Engineer: The target is a FAS1 domain-containing protein from leotiomyceta, possibly just one domain of it: MLSWSSLFLLATSALTLATPLRTRDAGTTLLVNDLLRLDRAIRTITYAAGNYTGGQAAYQPIRESFAEVNRTNRIAYYDAMTIDPQNFAESNQIIAVVANPIAPDITQAVNALIAKKALIDAAGLSKETADGLNLISYDHDTLSLEAVAPKLDPTTIPIAAGPVLQIDLDWRRGVVAFGGVPLAPITM

The starting design is a 64-residue minibinder: MKKPKKIIEFEAKKSKEDVFELFRKAFRKVLEELPDGDLPEYRISGVKIEKTSDGDYKFTFILS

Predicted structure:
């Protein structure tokens, strides 16, 4: 007997393949792709810090990684300002990327920098590191609170709270670790 | 079993503010409760959001 299970399996496969990407997802896709590029930039901090052997000249890759995070964050900011409001499913796709991989990758980047604190301090680069982390923290706050959150479905805002806060805590922890004073939270 | 290092609560009146403003206020509250000196590696181990009997929201953040 060509089983009922065989017909069911083919139907589910065809349904999955026949589900087109919605054209309304263009804003979701744009922002998700921007956030994934930002994540790759964050991972370059981890790599650069891991390879840092001390001194002024060897710090240049860390400096470049900070600049790349700023650049990719600001692209995401301006693109988020342009997109239409996102529905529940679209909002959850955006939040999911922030929760994983971005939040844990930021924790790892900050830890990698702190692991090199003795070398950075000895090179006289603590202030530059703290200032760079403060700018990144400012860019995170503006991206999250000014650009992205107003586009999310309001029912998903509480879902975003944990990941966004985790990210801010980690950047501020880095600032303090290098002797900086964290910037005040932005007010709107 | 690990005890939380800090528990931060924020209560908000929904009838006067949208959820975006509540999120911003809750976020600001947590940051204001942080110590001024060295910051440990906090992990957000729990976020609880409750609707109170009056229809207001209560945010609870568990830092471990």
């Amino acid at each position: 007997m060509l089983s009922w299970s065989s017909l069911f399996l083919l139907a589910t496969s065809a349904l999955t393949l026949a589900t087109p990407l919605r054209t309304r997802d263009a804003g979701t896709t744009l922002l998700v792709n921007d956030l994934l590029r930002l994540d790759r930039a964050i991972r370059t901090i981890t790599y650069a810090a891991g390879n840092y052997t001390g001194g002024q000249a060897a710090y240049q890759p860390i400096r470049e990684s900070f600049a790349e995070v700023n650049r990719t964050n600001r692209i995401a900011y301006y693109d988020a300002m342009t997109i239409d409001p996102q529905n529940f499913a679209e909002s959850n796709q955006i939040i999911a990327v922030v929760a994983n991989p971005i939040a844990p990758d930021i924790t790892q980047a900050v830890n990698a920098l702190i692991a090199k604190k003795a070398l950075i301090d000895a090179a006289g680069l603590s202030k530059e590191t703290a200032d760079g982390l403060n700018l990144i923290s400012y860019d995170h706050d503006t991206l999250s609170l000014e650009a992205v959150a107003p586009k999310l479905d309001p029912t998903t805002i509480p879902i975003a709270a944990g990941p966004v806060l985790q990210i801010d805590l980690d950047w501020r922890r880095g600032v303090v670790a290098f002797g900086g004073v964290p910037l005040a939270p932005i007010t709107m | 079993m690990k005890k939380p290092k800090k528990i931060i609560e924020f209560e908000a009146k929904k009838s006067k503010e949208d959820v975006f403003e509540l999120f911003r206020k809750a976020f600001r509250k947590v940051l204001e409760e942080l110590p001024d000196g060295d910051l440990p590696e906090y992990r957000i181990s729990g976020v609880k959001i409750e609707k109170t009997s009056d229809g207001d929201y209560k945010f609870t953040f568990i830092l471990s």

How does it sit on the target?

Analyst: It has no reliable placement. All structures and effects discussed here come from computational prediction, not measurement. Each step makes substitutions in the incumbent, the best binder so far.

Engineer: What comes of p.Phe27Met in helix 1, p.Leu34Gly in a loop and p.Ile49Met in strand 2?

Analyst: Together they are predicted to be damaging. Neither version settles into a clear position, so contacts cannot explain why. The starting design stays.

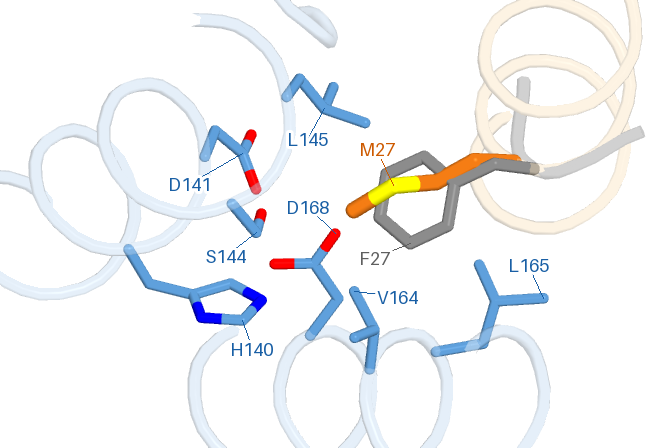
Binder p.Phe27Met near target Leu145 and Leu165, with the old side chain gray, the new one orange and target residues blue. Dashes in these pictures mark polar contacts in a single prediction; the text goes by what most predictions agree on, which may be fewer bonds.

Engineer: And p.Phe27Ile with p.Asp36Glu in helix 2?

Analyst: The modelled interaction gets stronger, and this becomes the incumbent. The binder now has a defined position, with Ile27 against target Leu165 and Glu36 grazing target Val176. A branched aliphatic side chain plausibly suits that leucine, though either substitution could be responsible.

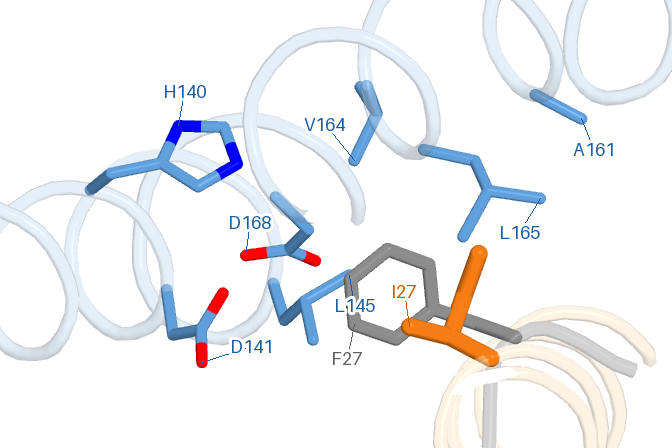
Binder p.Phe27Ile near target Leu145, Val164 and Leu165.

Engineer: What about p.Glu41Ser in helix 2 and p.Val47Met in strand 2?

Analyst: Predicted affinity decreases. In the incumbent, Glu41 rests against target Arg173, and Val47 skims target Pro158, Ala161 and Gly162. The variant has no dependable placement; methionine may be too long there, but its effect is not isolated.

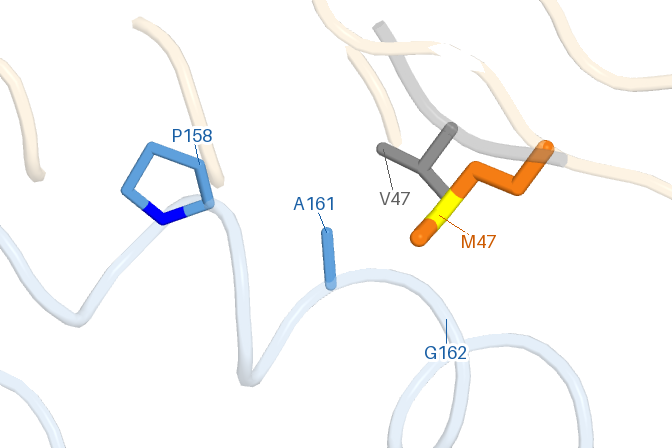
Binder p.Val47Met near target Pro158, Ala161 and Gly162.

Engineer: How does p.Ile27Met fare with p.Val47Tyr?

Analyst: The pair is predicted to diminish binding. The binder gives up the isoleucine that meets target Leu165 and puts a large ring where valine lay close to the target helix. Either could explain why its position becomes uncertain.

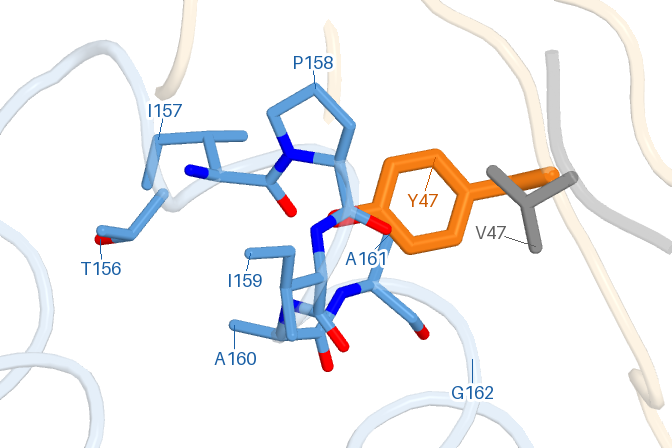
Binder p.Val47Tyr, overlaid on the earlier design's pose, near target Pro158, Ala161 and Gly162.

Engineer: The next step combines p.Glu21Val in helix 1, p.Tyr42His in a loop and p.Phe61Tyr in strand 3.

Analyst: The modelled interaction gets weaker, with no trustworthy arrangement. Beforehand, binder Glu21 contacts target Met188, Tyr42 makes a backbone hydrogen bond to target Gln166, and Phe61 lies against target Leu165. A hydroxyl beside that leucine might be unfavorable, but the three effects are inseparable.

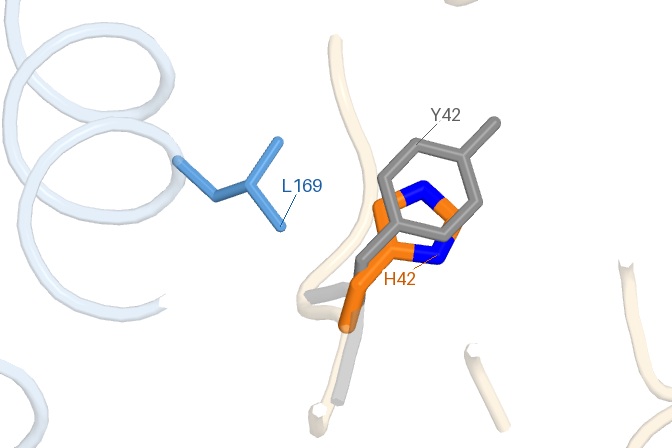
Binder p.Tyr42His near target Leu169.

Engineer: What do p.Leu34Ile and, in strand 2, p.Arg43Leu do?

Analyst: They lower predicted affinity. The incumbent's Leu34 leans on target Leu169, while its Arg43 brushes target Thr107 and Gln166. Leucine may suit those polar neighbors poorly, although the variant cannot be placed well enough to tell.

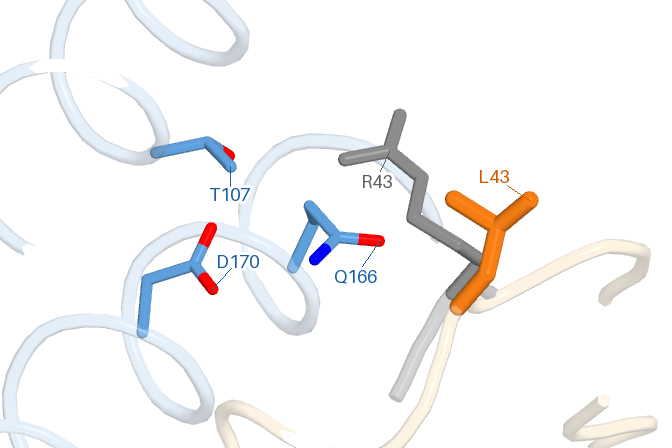
Binder p.Arg43Leu, overlaid on the earlier design's pose, near target Thr107, Gln166 and Asp170.

Engineer: And p.Phe20Gln in helix 1 with p.Gly37Lys in helix 2?

Analyst: These are predicted to boost binding greatly, and both are carried forward. Binder Gln20 keeps phenylalanine's contacts with target Ala149, Pro150, Pro154 and Ile157, and adds a hydrogen bond to the backbone of target Leu152. Binder Lys37 has no lasting contact, whereas glycine grazed target Val176. That suggests glutamine, able both to pack and to bond, matters more, without proving it.

Elsewhere, binder Ile27 gains target Leu145, Glu36 settles against target Val176, and Leu39 shifts from that valine to target Leu169. Binder Leu34 and Glu41 lose their packing.

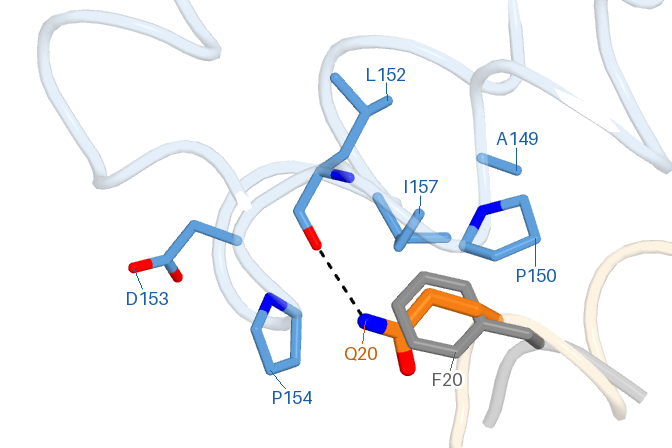
Binder p.Phe20Gln near target Ala149, Pro150, Leu152, Pro154 and Ile157.

Engineer: What follows from p.Arg24Tyr in helix 1 plus p.Leu34Ile?

Analyst: Predicted affinity decreases sharply. Binder Arg24 lies against target Leu145 and Thr187; tyrosine keeps both, adds target Ile186 and Met188, and hydrogen-bonds to the backbone there. Binder position 34 only skims target Leu169 either way, while binder Leu39 loses that leucine. The contacts do not readily explain so large a drop.

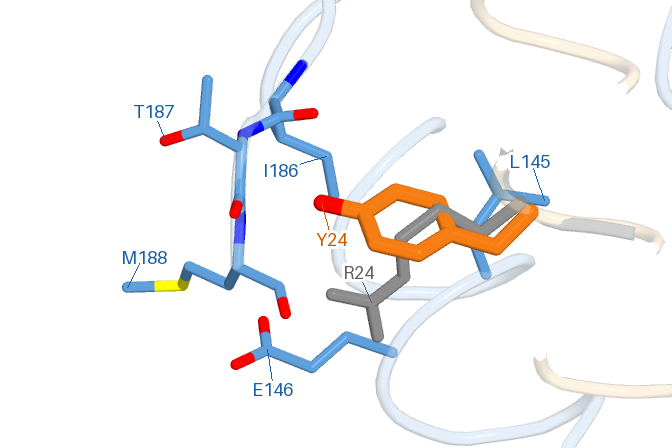
Binder p.Arg24Tyr near target Leu145, Ile186, Thr187 and Met188.

Engineer: How about p.Ile44Lys in strand 2 and p.Leu63Ile in strand 3?

Analyst: This step is predicted to be severely damaging. The incumbent's Ile44 sits against target Gly162, Leu165 and Gln166, with a backbone hydrogen bond to the glutamine, and its Leu63 just reaches target Leu169. The variant loses its defined position, perhaps because burying lysine's charge is costly.

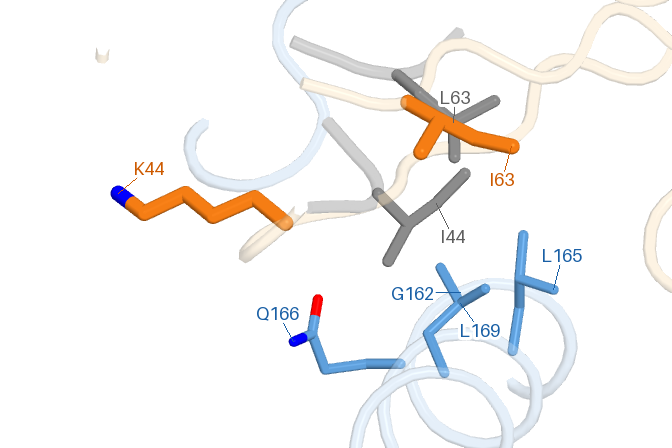
Binder p.Ile44Lys and p.Leu63Ile near target Leu165, Gln166 and Leu169.

Engineer: Then come p.Arg24Ile, p.Leu39Trp in helix 2, and p.Ile44Tyr.

Analyst: The modelled interaction gets much weaker, and no convincing arrangement emerges. All three original residues contact the target, with binder Leu39 nestled against target Leu169, Arg172 and Arg173. The two bulky rings may crowd this helix, though losing binder Arg24 could also count.

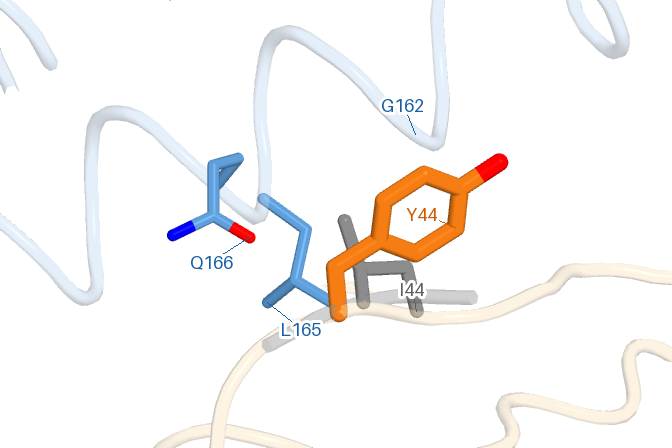
Binder p.Ile44Tyr near target Gly162, Leu165 and Gln166.

Engineer: What about p.Arg28Lys in helix 1, p.Ile44Val and p.Leu63Phe?

Analyst: The set is predicted to be advantageous and forms the new incumbent. Binder Phe63 packs against target Leu165 and Leu169, where leucine hardly reached. Binder Val44 drops target Gly162 but keeps its other contacts, including the backbone hydrogen bond. Binder Lys28 meets target Pro185 and Thr187 as arginine did, and Leu34 regains target Leu169. Better coverage of the two leucines is a plausible cause, though no substitution is isolated.

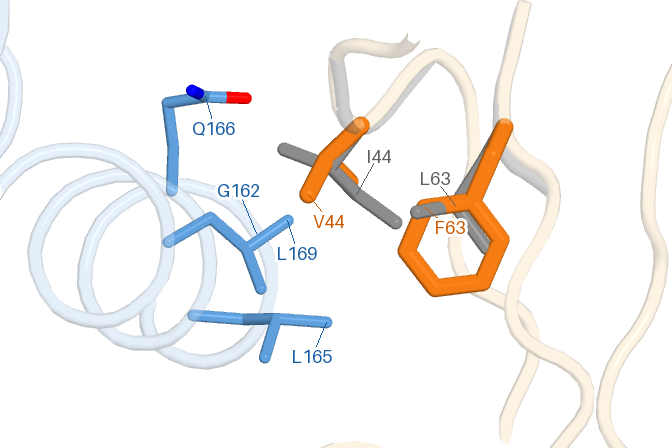
Binder p.Ile44Val and p.Leu63Phe near target Leu165, Gln166 and Leu169.

Engineer: How do p.Glu11Gly in strand 1 and p.Arg24Lys compare?

Analyst: They are predicted to diminish binding. Binder Arg24 now contacts target Leu145 and Met188; lysine retains both and adds a salt bridge to target Glu146. Binder position 11 stays off the interface, so contacts leave the decline unexplained. Glycine might destabilize the strand.

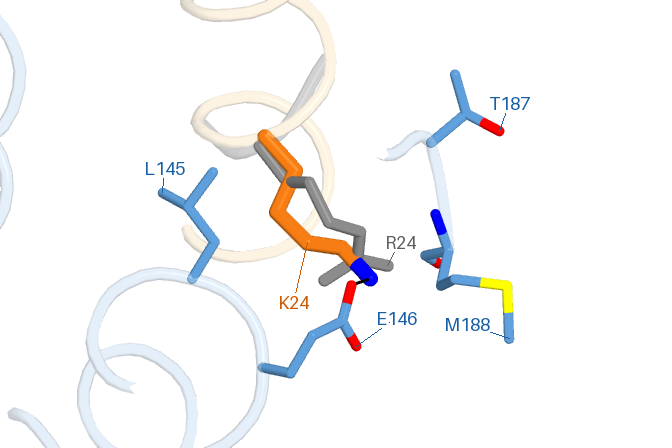
Binder p.Arg24Lys near target Leu145, Glu146 and Met188.

Engineer: And p.Leu39Asp with p.Phe63Leu?

Analyst: Predicted affinity decreases. Binder Asp39 forms a salt bridge with target Arg172 and touches target Val176, but leaves target Leu169 and Arg173. Binder Leu63 only brushes the leucines that phenylalanine covered. Binder Leu34 and Pro35 gain backbone hydrogen bonds to target Arg172, while Leu34 also loses target Leu169. The new polar contacts apparently fail to repay the lost hydrophobic packing.

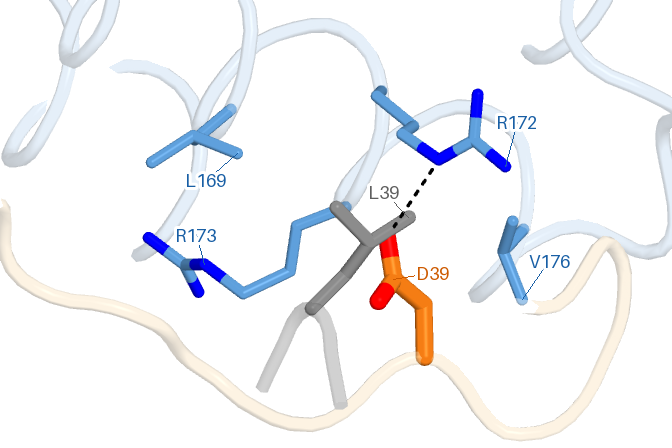
Binder p.Leu39Asp near target Leu169, Arg172, Arg173 and Val176.

Engineer: What happens with p.Arg24Lys and p.Arg43Lys?

Analyst: The modelled interaction weakens. In the incumbent, Arg43 hydrogen-bonds to target Thr107, lies against target Gln166 and forms a salt bridge with target Asp170, despite the like charge of target Arg173 nearby. Lys43 merely grazes the first two, and binder Lys24 loses target Met188. Arginine's longer reach and broad guanidinium group may matter at position 43.

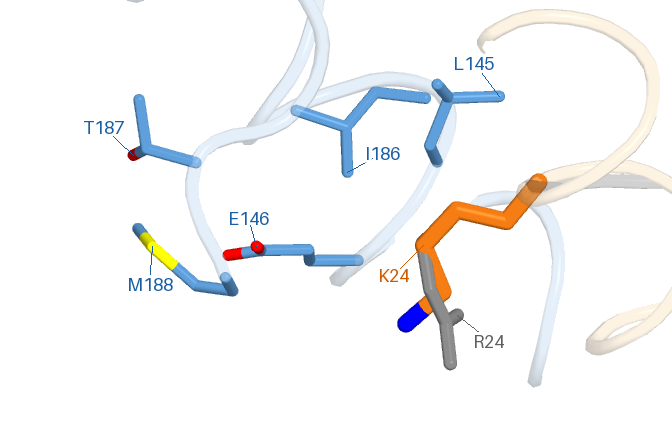
Binder p.Arg24Lys near target Leu145, Ile186 and Met188.

Engineer: Suppose p.Lys25Ile in helix 1 joins p.Arg24Lys and p.Arg43Lys?

Analyst: Predicted affinity falls far below the incumbent's. Binder position 43 again loses its polar bonds, although Lys24 pairs with target Glu146. Binder Ile27 loses target Leu145 and Leu39 loses target Leu169, while binder Leu31, Pro40 and Val44 gain contacts. Position 25 has no stable target contact in either form, so any contribution is probably indirect.

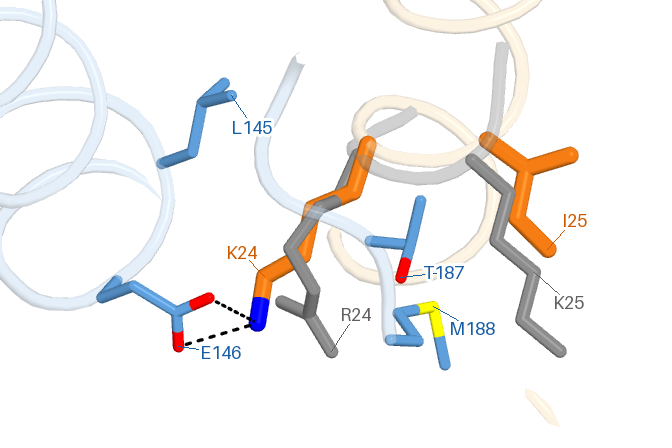
Binder p.Arg24Lys and p.Lys25Ile near target Leu145, Glu146 and Met188.

Engineer: And p.Arg24Lys with p.Leu34Ile and p.Glu41Asp?

Analyst: They are predicted to be tolerated, with essentially no change, so the incumbent stays. Binder Lys24 trades target Met188 for the salt bridge to target Glu146, and position 41 remains out of contact. Binder Ile34 and Leu39 loosen from target Leu169, perhaps offset by new packing from binder Leu31, Pro40 and Val44. Lysine at 24 thus need not hurt, which casts suspicion on its earlier companions.

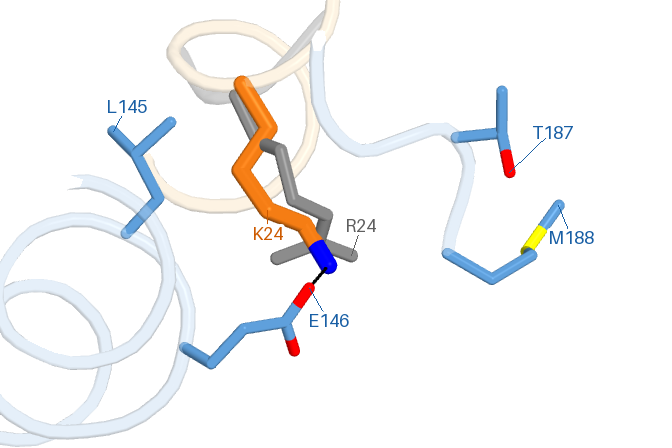
Binder p.Arg24Lys near target Leu145, Glu146 and Thr187.

Engineer: Which design is best overall?

Analyst: The incumbent carrying p.Phe20Gln, p.Phe27Ile, p.Arg28Lys, p.Asp36Glu, p.Gly37Lys, p.Ile44Val and p.Leu63Phe. It has a confidently modelled interface and far stronger predicted binding than the start. Its sequence is: MKKPKKIIEFEAKKSKEDVQELFRKAIKKVLEELPEKDLPEYRVSGVKIEKTSDGDYKFTFIFS

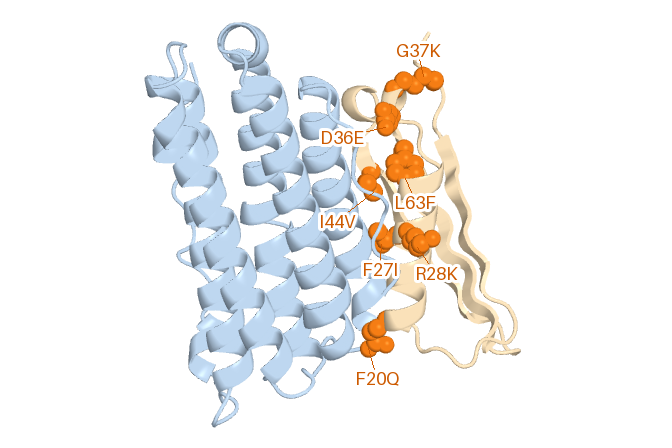
The whole final complex, with the target pale blue, the binder pale orange and side chains that differ from the start as orange spheres.

Engineer: What does this target want from a binder?

Analyst: The predictions favor hydrophobic cover for two target leucines: binder Ile27, Val30, Val44, Phe61 and Phe63 on Leu165, and binder Leu34, Leu39 and Phe63 on Leu169. Binder Val19, Phe23 and Ile49 extend the packing around target Ile157, while Lys28, Leu31 and Glu32 meet target Pro185.

At the edges, they favor glutamine at binder position 20, bonding to the backbone of target Leu152, and arginine at 43, reaching target Thr107 and Asp170. Binder position 24 suits arginine and can accommodate lysine.

They disfavor variants with charge or large rings at binder positions 39 and 44, bigger side chains at 47, methionine at 27 or tyrosine at 24. Because substitutions always come in groups, these preferences are inferences. Added hydrogen bonds or salt bridges do not ensure better predicted binding, particularly when packing on target Leu169 is lost.